The surface this binder covers is a patch of hydrophobic and aromatic side chains, drawn from helices, loops and a strand, with charged residues around its rim. It belongs to a DUF1654 domain-containing protein from Salinicola. The binder, a 72-residue minibinder, meets it mainly with its third helix, helped by its first. Every structure and binding outcome here is a computed prediction, not a measurement.

Target sequence: MAKPRKPSSYELLAERVRHQITGANNRGATHVRLERFDTESPADWDRLLEEFETVDYVTVTRTADGEALVSWNPVEAEASM

Starting binder: SMSAKEKIRRMQELADRLLEDPELSEEEEEAIEREAEELFESIVEEEEDPDAEAKAAFAINIVRYLRRRRRA

The two are predicted to dock like this:
Amino acid sequence: MAKPRKPSSYELLAERVRHQITGANNRGATHVRLERFDTESPADWDRLLEEFETVDYVTVTRTADGEALVSWNPVEAEASM
Amino acid sequence: SMSAKEKIRRMQELADRLLEDPELSEEEEEAIEREAEELFESIVEEEEDPDAEAKAAFAINIVRYLRRRRRA
């Protein structure tokens, strides 16, 4: 559902990534490779990835500037405990 | 009313039940997923907090994954 106001650059980035994560999950995956677009702020990107790292069962691996592998597999996380 | 942080915590508790409780009935699993989906929708539609929305996306996707895994 569209919001009634114009979203900030951070909100647009977060929404785009959220849709990637949900789409991957709907296809049965528990990980996704994310890339930051040239039009997106490096600071917004870093903030978003830092927020992801606060979520239980989520692992963020930064693979290059503007690239990250994000995983959300609770079964694997529990098994390694 | 619940804050976004409290809603996310509740969603994670619901995911933990799906992960850890082998005795949940199908009806209980459905109720868990329904509650988690309602919490997710509340965060997305009522909160103007993109950090909370991003975190809630993981929480709901984990619930969905665990529900599918239990049914497999």
């Amino acid at each position: 559902m569209a919001k009634p106001r114009k979203p900030s650059s951070y909100e647009l980035l977060a929404e785009r990534v959220r849709h990637q994560i949900t789409g991957a999950n709907n296809r049965g995956a528990t990980h996704v490779r994310l890339e930051r677009f040239d039009t997106e702020s490096p600071a917004d990107w870093d903030r978003l990835l830092e927020e992801f790292e606060t979520v239980d069962y989520v692992t963020v691996t930064r693979t290059a500037d503007g690239e990250a592998l994000v995983s959300w597999n609770p079964v694997e996380a529990e098994a390694s405990m | 009313s619940m804050s976004a942080k409290e809603k996310i915590r509740r969603m994670q508790e619901l995911a933990d039940r799906l992960l850890e409780d082998p005795e949940l009935s199908e009806e209980e699993e459905e109720a868990i997923e329904r509650e988690a989906e309602e919490l997710f929708e509340s965060i997305v539609e009522e909160e103007e907090d993109p950090d909370a929305e991003a975190k809630a996306a993981f929480a709901i996707n984990i619930v969905r994954y665990l529900r599918r895994r239990r049914r497999a």

Edits are always to the binder, and each trial is made from, and compared with, the best design so far.

How does binding shift, if at all, with P50H and K55R? P50 rests against target Y10 and E11, while K55 lies along target V55 and forms a salt bridge with target E51. Predicted binding holds about steady, so the starting design stays. Histidine adds a hydrogen bond to target E11 and arginine keeps the salt bridge, which probably leaves both jobs filled.

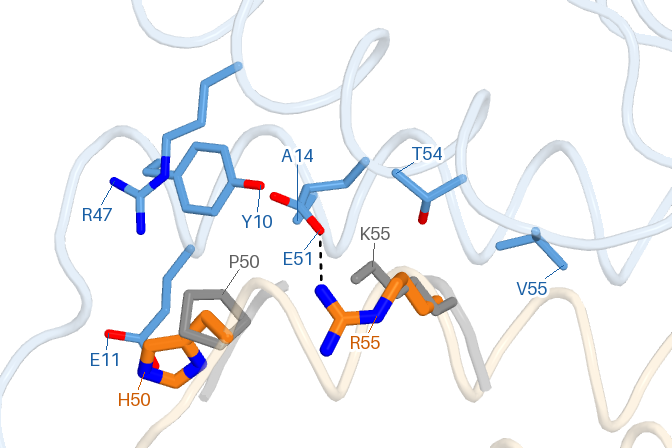
K55R and P50H near target Y10, E11, E51 and V55, with old side chains gray, new ones orange and target residues blue. Only one of the repeated predictions is pictured each time, with dashes for its possible hydrogen bonds; some don't hold up in repeat predictions, and the text doesn't count them.

What are F40L and E47L likely to do to binding? F40, in the second helix, grazes target R18, and E47, in a loop, makes no lasting contact. They are predicted to diminish it sharply and are dropped. The variant has no reliable placement on the target, a loss these sparse contacts don't explain.

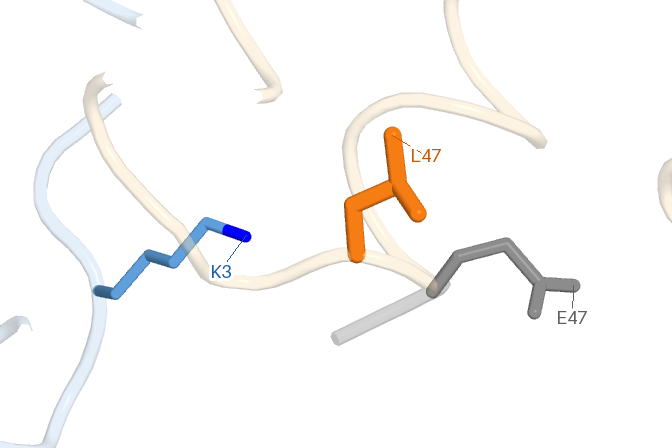
E47L near target K3, with the variant laid onto the earlier design's pose.

What do E47M and P50Q do to affinity? E47 has no regular partner, and P50 sits against target Y10 and E11. They lower predicted affinity greatly and are discarded. Again the binding position is uncertain. Both this trial and the previous one replace E47 with a hydrophobic residue, so its charge may matter, though neither isolates it.

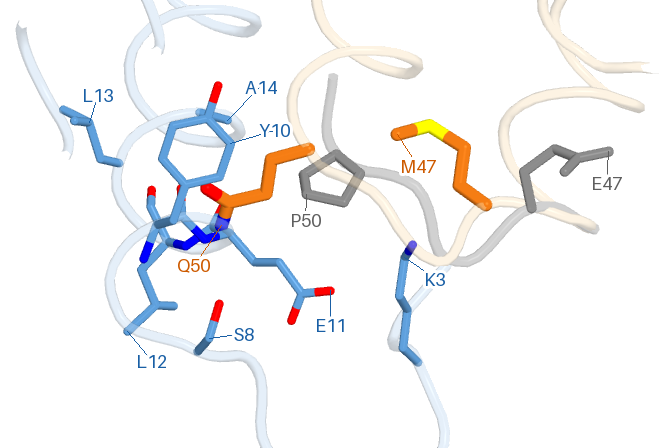
P50Q and E47M near target K3, Y10 and E11, with the variant laid onto the earlier design's pose.

True or false: a variant with L19A and F40Y binds about as well as the best design so far? L19 leans on target Y57 and E78, and F40 skims target R18. False; it is predicted to bind worse and is set aside. Tyrosine gains a hydrogen bond to target R18, but alanine hardly reaches target Y57. Lost packing from the first helix is a plausible cost.

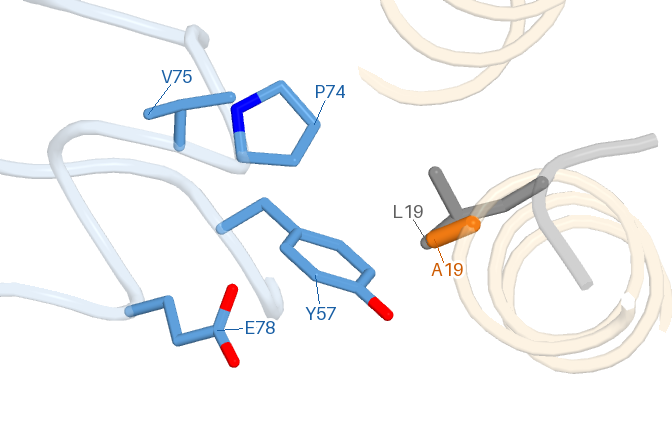
L19A beside target Y57, P74, V75 and E78.

Do F40L and A57G make the association less stable? F40 only brushes target R18, while A57 rests on it. No, modelled stability is about the same, and neither edit is kept. Leucine loses touch with the target and glycine nearly does, so those contacts seem to count for little. This also points toward E47L as the trouble in the earlier pairing with F40L.

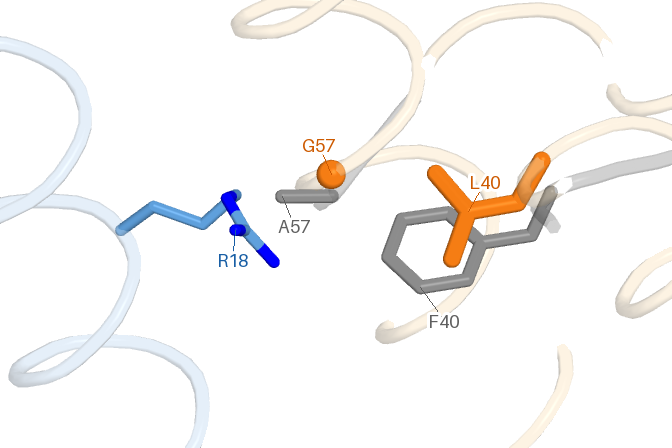
A57G and F40L near target R18.

Suppose D51W and L66F were present: would this be a poorer binder? D51 hydrogen-bonds to target Y10 and forms a salt bridge with target R47, despite lying near the like-charged target E51. L66 touches target P74. Yes, a poorer one by prediction, so both edits go. With no dependable model of the complex, we can only guess that the added bulk or the lost polar contacts are responsible.

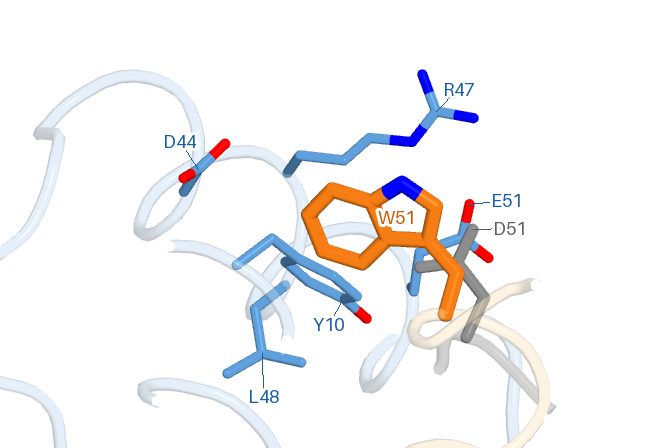
D51W among target Y10, R47, L48 and E51.

Which way does binding move, if at all, with E20N and A54L? E20 sits near another negative charge, target E78, and A54 touches target F52. Predicted binding shifts far upward, and this becomes the best design so far. Leucine reaches target A14, R18 and L48 as well as F52, apparently filling space that alanine leaves open. Asparagine removes the like-charge pairing, and binder N61 gains contacts with target I21 and W72. Either edit could contribute.

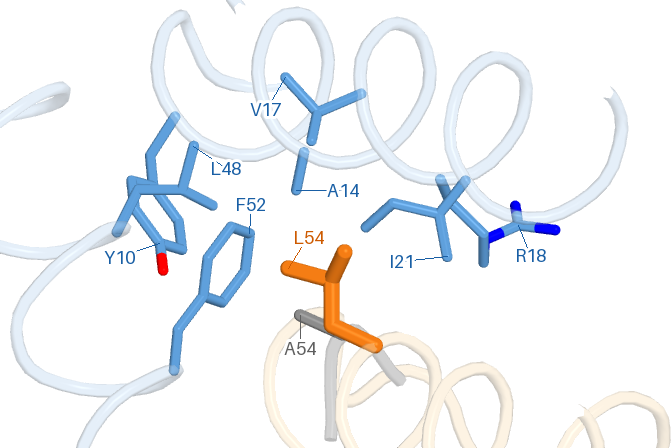
A54L among target A14, R18, L48 and F52.

What should we expect from Q12Y and F58L? Q12 lies against target D56, and F58 nestles among target I21, F52, V55, V58, V70 and W72. They are expected to diminish binding and are not kept. Tyrosine moves to target V55 and Y57, while leucine loses target V55, V70 and W72. The emptier pocket is tempting to blame, but the change at position 12 could matter as much.

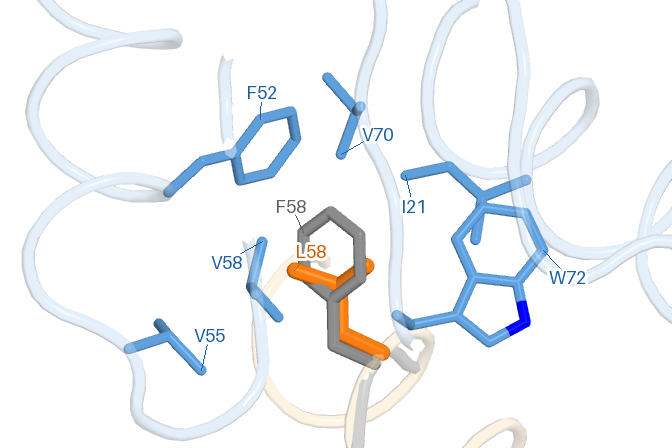
F58L surrounded by target I21, F52, V55, V58, V70 and W72.

Can you tell what F58Y and R64L do to affinity? F58 fills that hydrophobic pocket, and R64 just brushes target N25 and N26. They lower it steeply in the prediction and are dropped. Tyrosine keeps the pocket contacts apart from target V55, and leucine remains peripheral. Burying a hydroxyl among nonpolar groups may be costly, although losing the arginine cannot be ruled out.

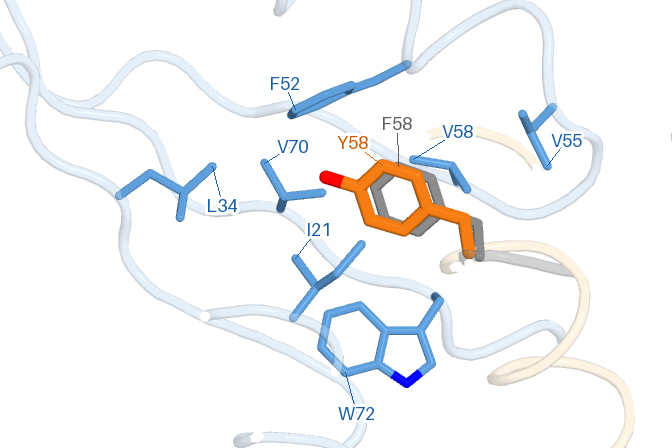
F58Y among target I21, L34, F52, V58, V70 and W72.

The P50Q and K55L variant binds about as well as the best design so far: true or false? P50 meets target Y10 and E11, and K55 pairs with target E51. False; it is predicted to bind far worse and is discarded. Glutamine loses target Y10, and leucine keeps its packing but cannot form the salt bridge. Since the charge-preserving K55R is tolerated, the positive charge may matter, though P50Q has now appeared in two large declines.

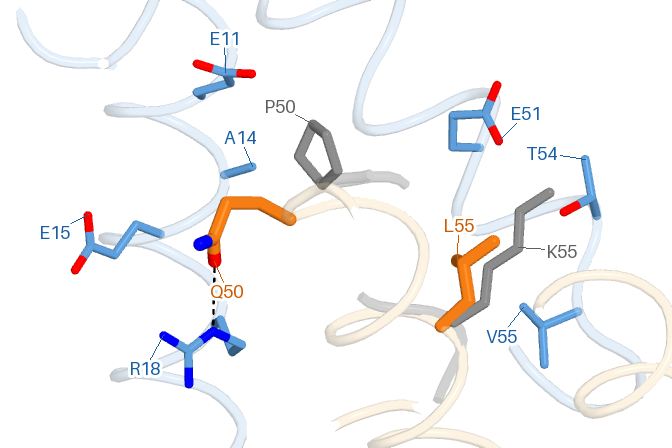
K55L and P50Q near target E11, E51, T54 and V55.

Is the complex less stable with E53R and F58V? E53 grazes target R18, and F58 occupies the pocket. No, computed stability is about the same, and the best design so far stands. Arginine puts a like charge near target R18, and valine retains only target I21 and F52. The contacts don't explain this tolerance, which warns against blaming the F58L result on size alone.

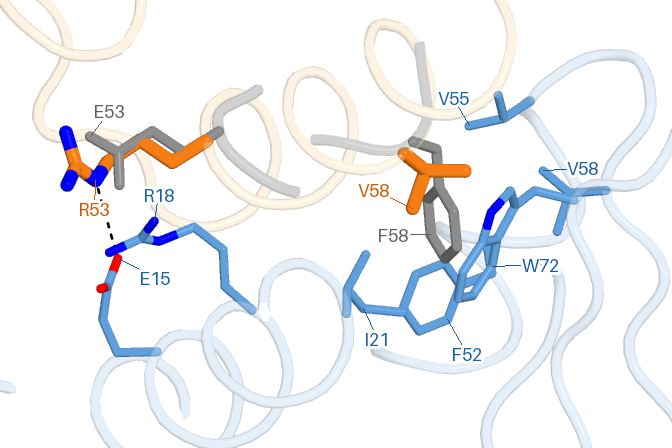
F58V and E53R near target R18, I21 and F52.

If Q12E and L66I were present, would the binder be poorer? Q12 touches target D56, and L66 rests on target P74. Yes, it is modelled as poorer, and the pair is set aside. Glutamate loses its contact, perhaps repelled by the acidic target D56, while isoleucine scarcely reaches target P74.

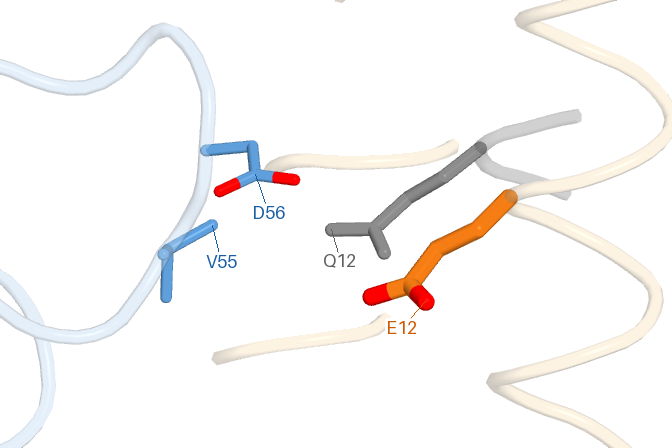
Q12E near target V55 and D56.

Does binding shift with Q12L and D51Q? Q12 meets target D56, while D51 interacts with target Y10, R47 and E51. It shifts downward in the prediction, so neither edit stays. Leucine touches target V55 in place of D56. Glutamine preserves the hydrogen bond to target Y10 but loses the salt bridge to target R47, hinting that the negative charge is useful here.

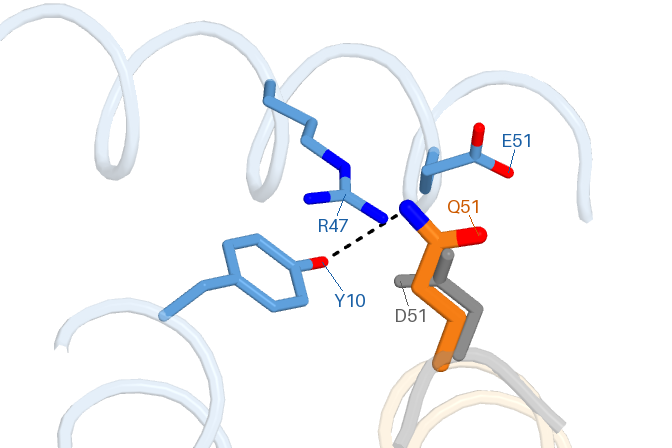
D51Q beside target Y10, R47 and E51.

What is the likely effect of N61F and Y65V? N61 hydrogen-bonds to target N25 and the backbone of target I21, and touches target W72. Y65 lies over target T30, N73 and P74. They are predicted to enhance binding, and both join the best design so far. Phenylalanine spreads across target I21, T22 and N25, while valine keeps target T30 and P74. Burying more surface at the pocket's edge may outweigh the lost hydrogen bonds, though the edits are only tested together.

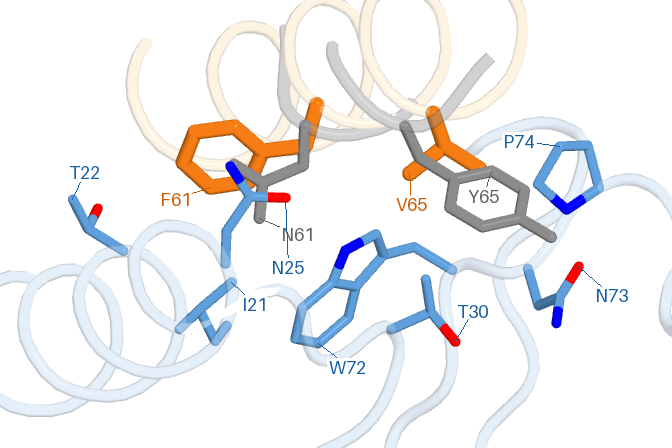
N61F and Y65V near target I21, T22, N25, T30 and P74.

What happens to affinity with V44S and A57D? In the best design so far, neither V44, in the second helix, nor A57 keeps hold of the target. Predicted affinity rises, and both edits are carried forward. Aspartate forms a salt bridge with target R18, and binder E53 settles against the same arginine. That charge pairing is the likelier explanation, since serine makes no lasting contact, but it isn't isolated.

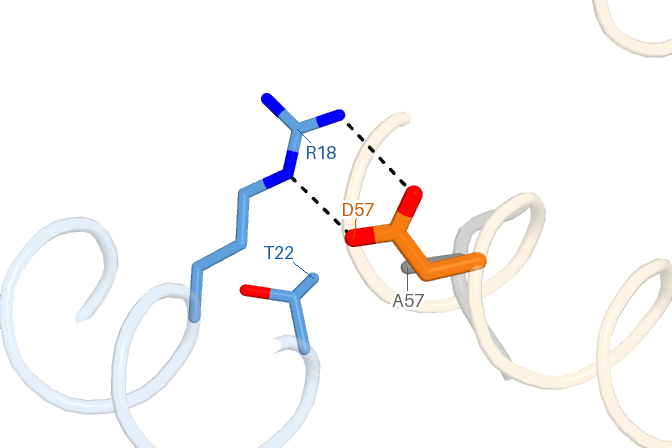
A57D near target R18 and T22.

True or false: Q12S and D16S leave binding about equal? Q12 touches target D56, while D16 sits near that like charge and both leans on and hydrogen-bonds to target Y57. False; predicted binding is far worse, and the edits are dropped. The model no longer places the binder convincingly. Serine at position 16 may be too short to maintain the link to target Y57.

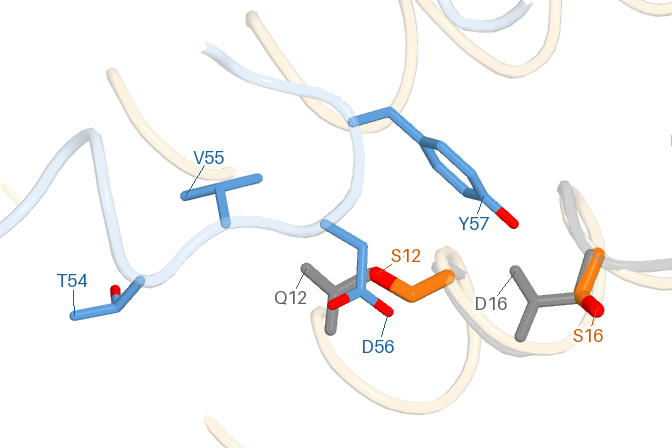
D16S and Q12S near target D56 and Y57, with the variant laid onto the earlier design's pose.

Do Q12S and F40Y make the association less stable? Q12 rests on target D56, and F40 now has no regular partner. No, predicted stability is about the same, and the pair is not adopted. Serine still touches target D56, and tyrosine merely grazes target R18. That makes D16S the stronger suspect in the previous trial, and L19A in the earlier pairing with F40Y.

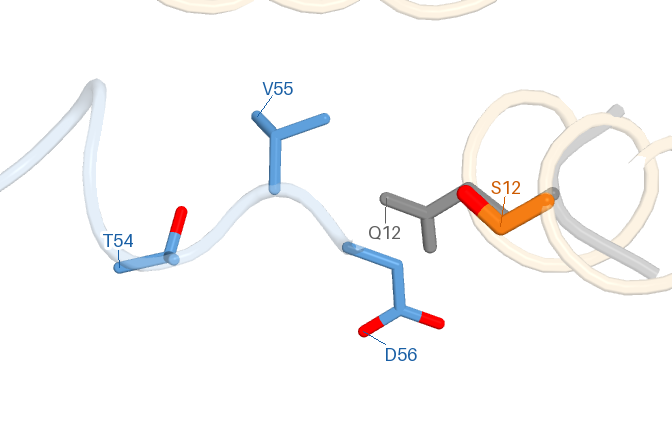
Q12S beside target T54, V55 and D56.

Suppose we make D51K and E53D: is the result a poorer binder? D51 hydrogen-bonds to target Y10 and lies against target E51, while E53 forms a salt bridge with target R18. Yes, it is predicted to be poorer and is discarded. The shorter aspartate preserves that bridge, but lysine loses target Y10 and brings a positive charge near target R47. Position 51 is therefore the more probable cause.

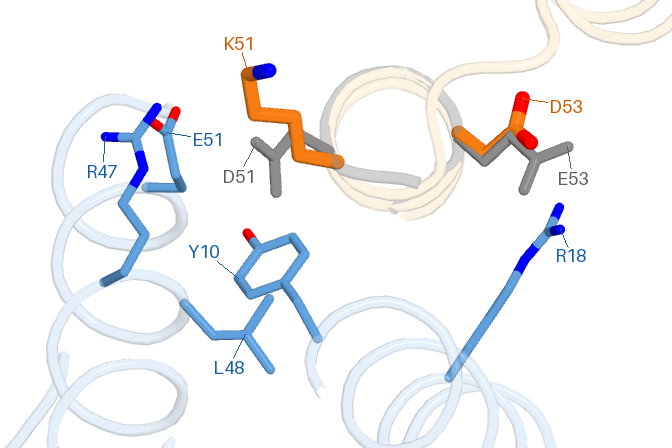
D51K and E53D near target Y10, R18, R47 and E51.

How does binding shift, if at all, with D16E and F58Y? D16 hydrogen-bonds to target Y57, and F58 sits in the hydrophobic pocket. Predicted binding shifts far downward, and neither edit is kept. No trustworthy arrangement emerges. Each edit echoes an earlier large decline, so the longer acid at position 16, the hydroxyl at position 58, or both could be responsible.

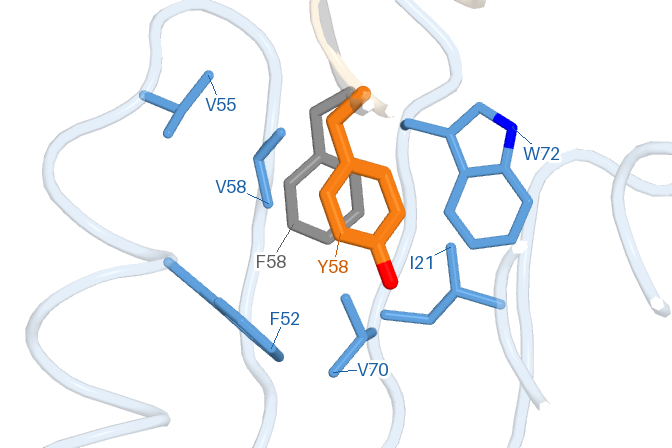
F58Y among target I21, F52, V55, V58, V70 and W72, with the variant laid onto the earlier design's pose.

The overall best design carries E20N, V44S, A54L, A57D, N61F and Y65V. It is predicted to bind far better than the start, with a confidently modelled interface.

Final binder: SMSAKEKIRRMQELADRLLNDPELSEEEEEAIEREAEELFESISEEEEDPDAELKADFAIFIVRVLRRRRRA

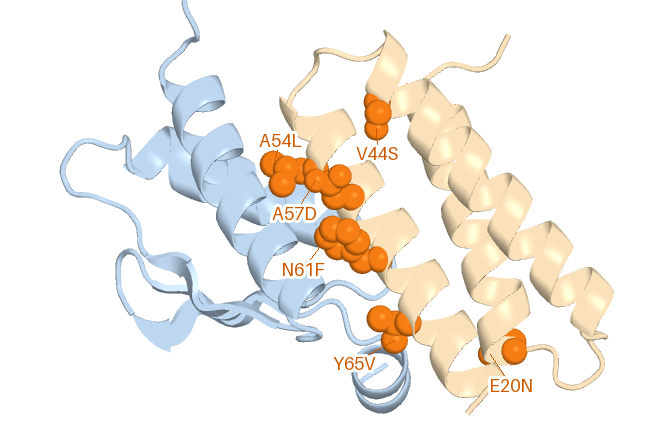
The whole final complex, with the target pale blue, the binder pale orange and side chains that differ from the start as orange spheres.

So what does this target want? Bearing in mind that every edit comes paired with another, the predictions favor a hydrophobic face on the binder's third helix. L54 fills the space by target A14 and F52, F58 enters the central pocket, and F61 covers target I21 and W72. Binder I62, V65 and L66 continue that face toward target P74. Valine is tolerated at position 58 in one pairing, whereas both tyrosine variants fare far worse.

Around the rim, the predictions favor matched polar groups: an acid at binder position 57 for target R18, a positive side chain at 55 for target E51, and aspartate at 51 for target Y10. On the first helix they favor D16 and L19 against target Y57, glutamine or serine at 12 beside target D56, and a neutral residue at 20 near target E78. The changes to avoid, on these predictions, are replacing D16 or D51, shrinking L19, putting glutamine at 50 or tyrosine at 58, removing the charge at 55, and making the loop residue E47 hydrophobic.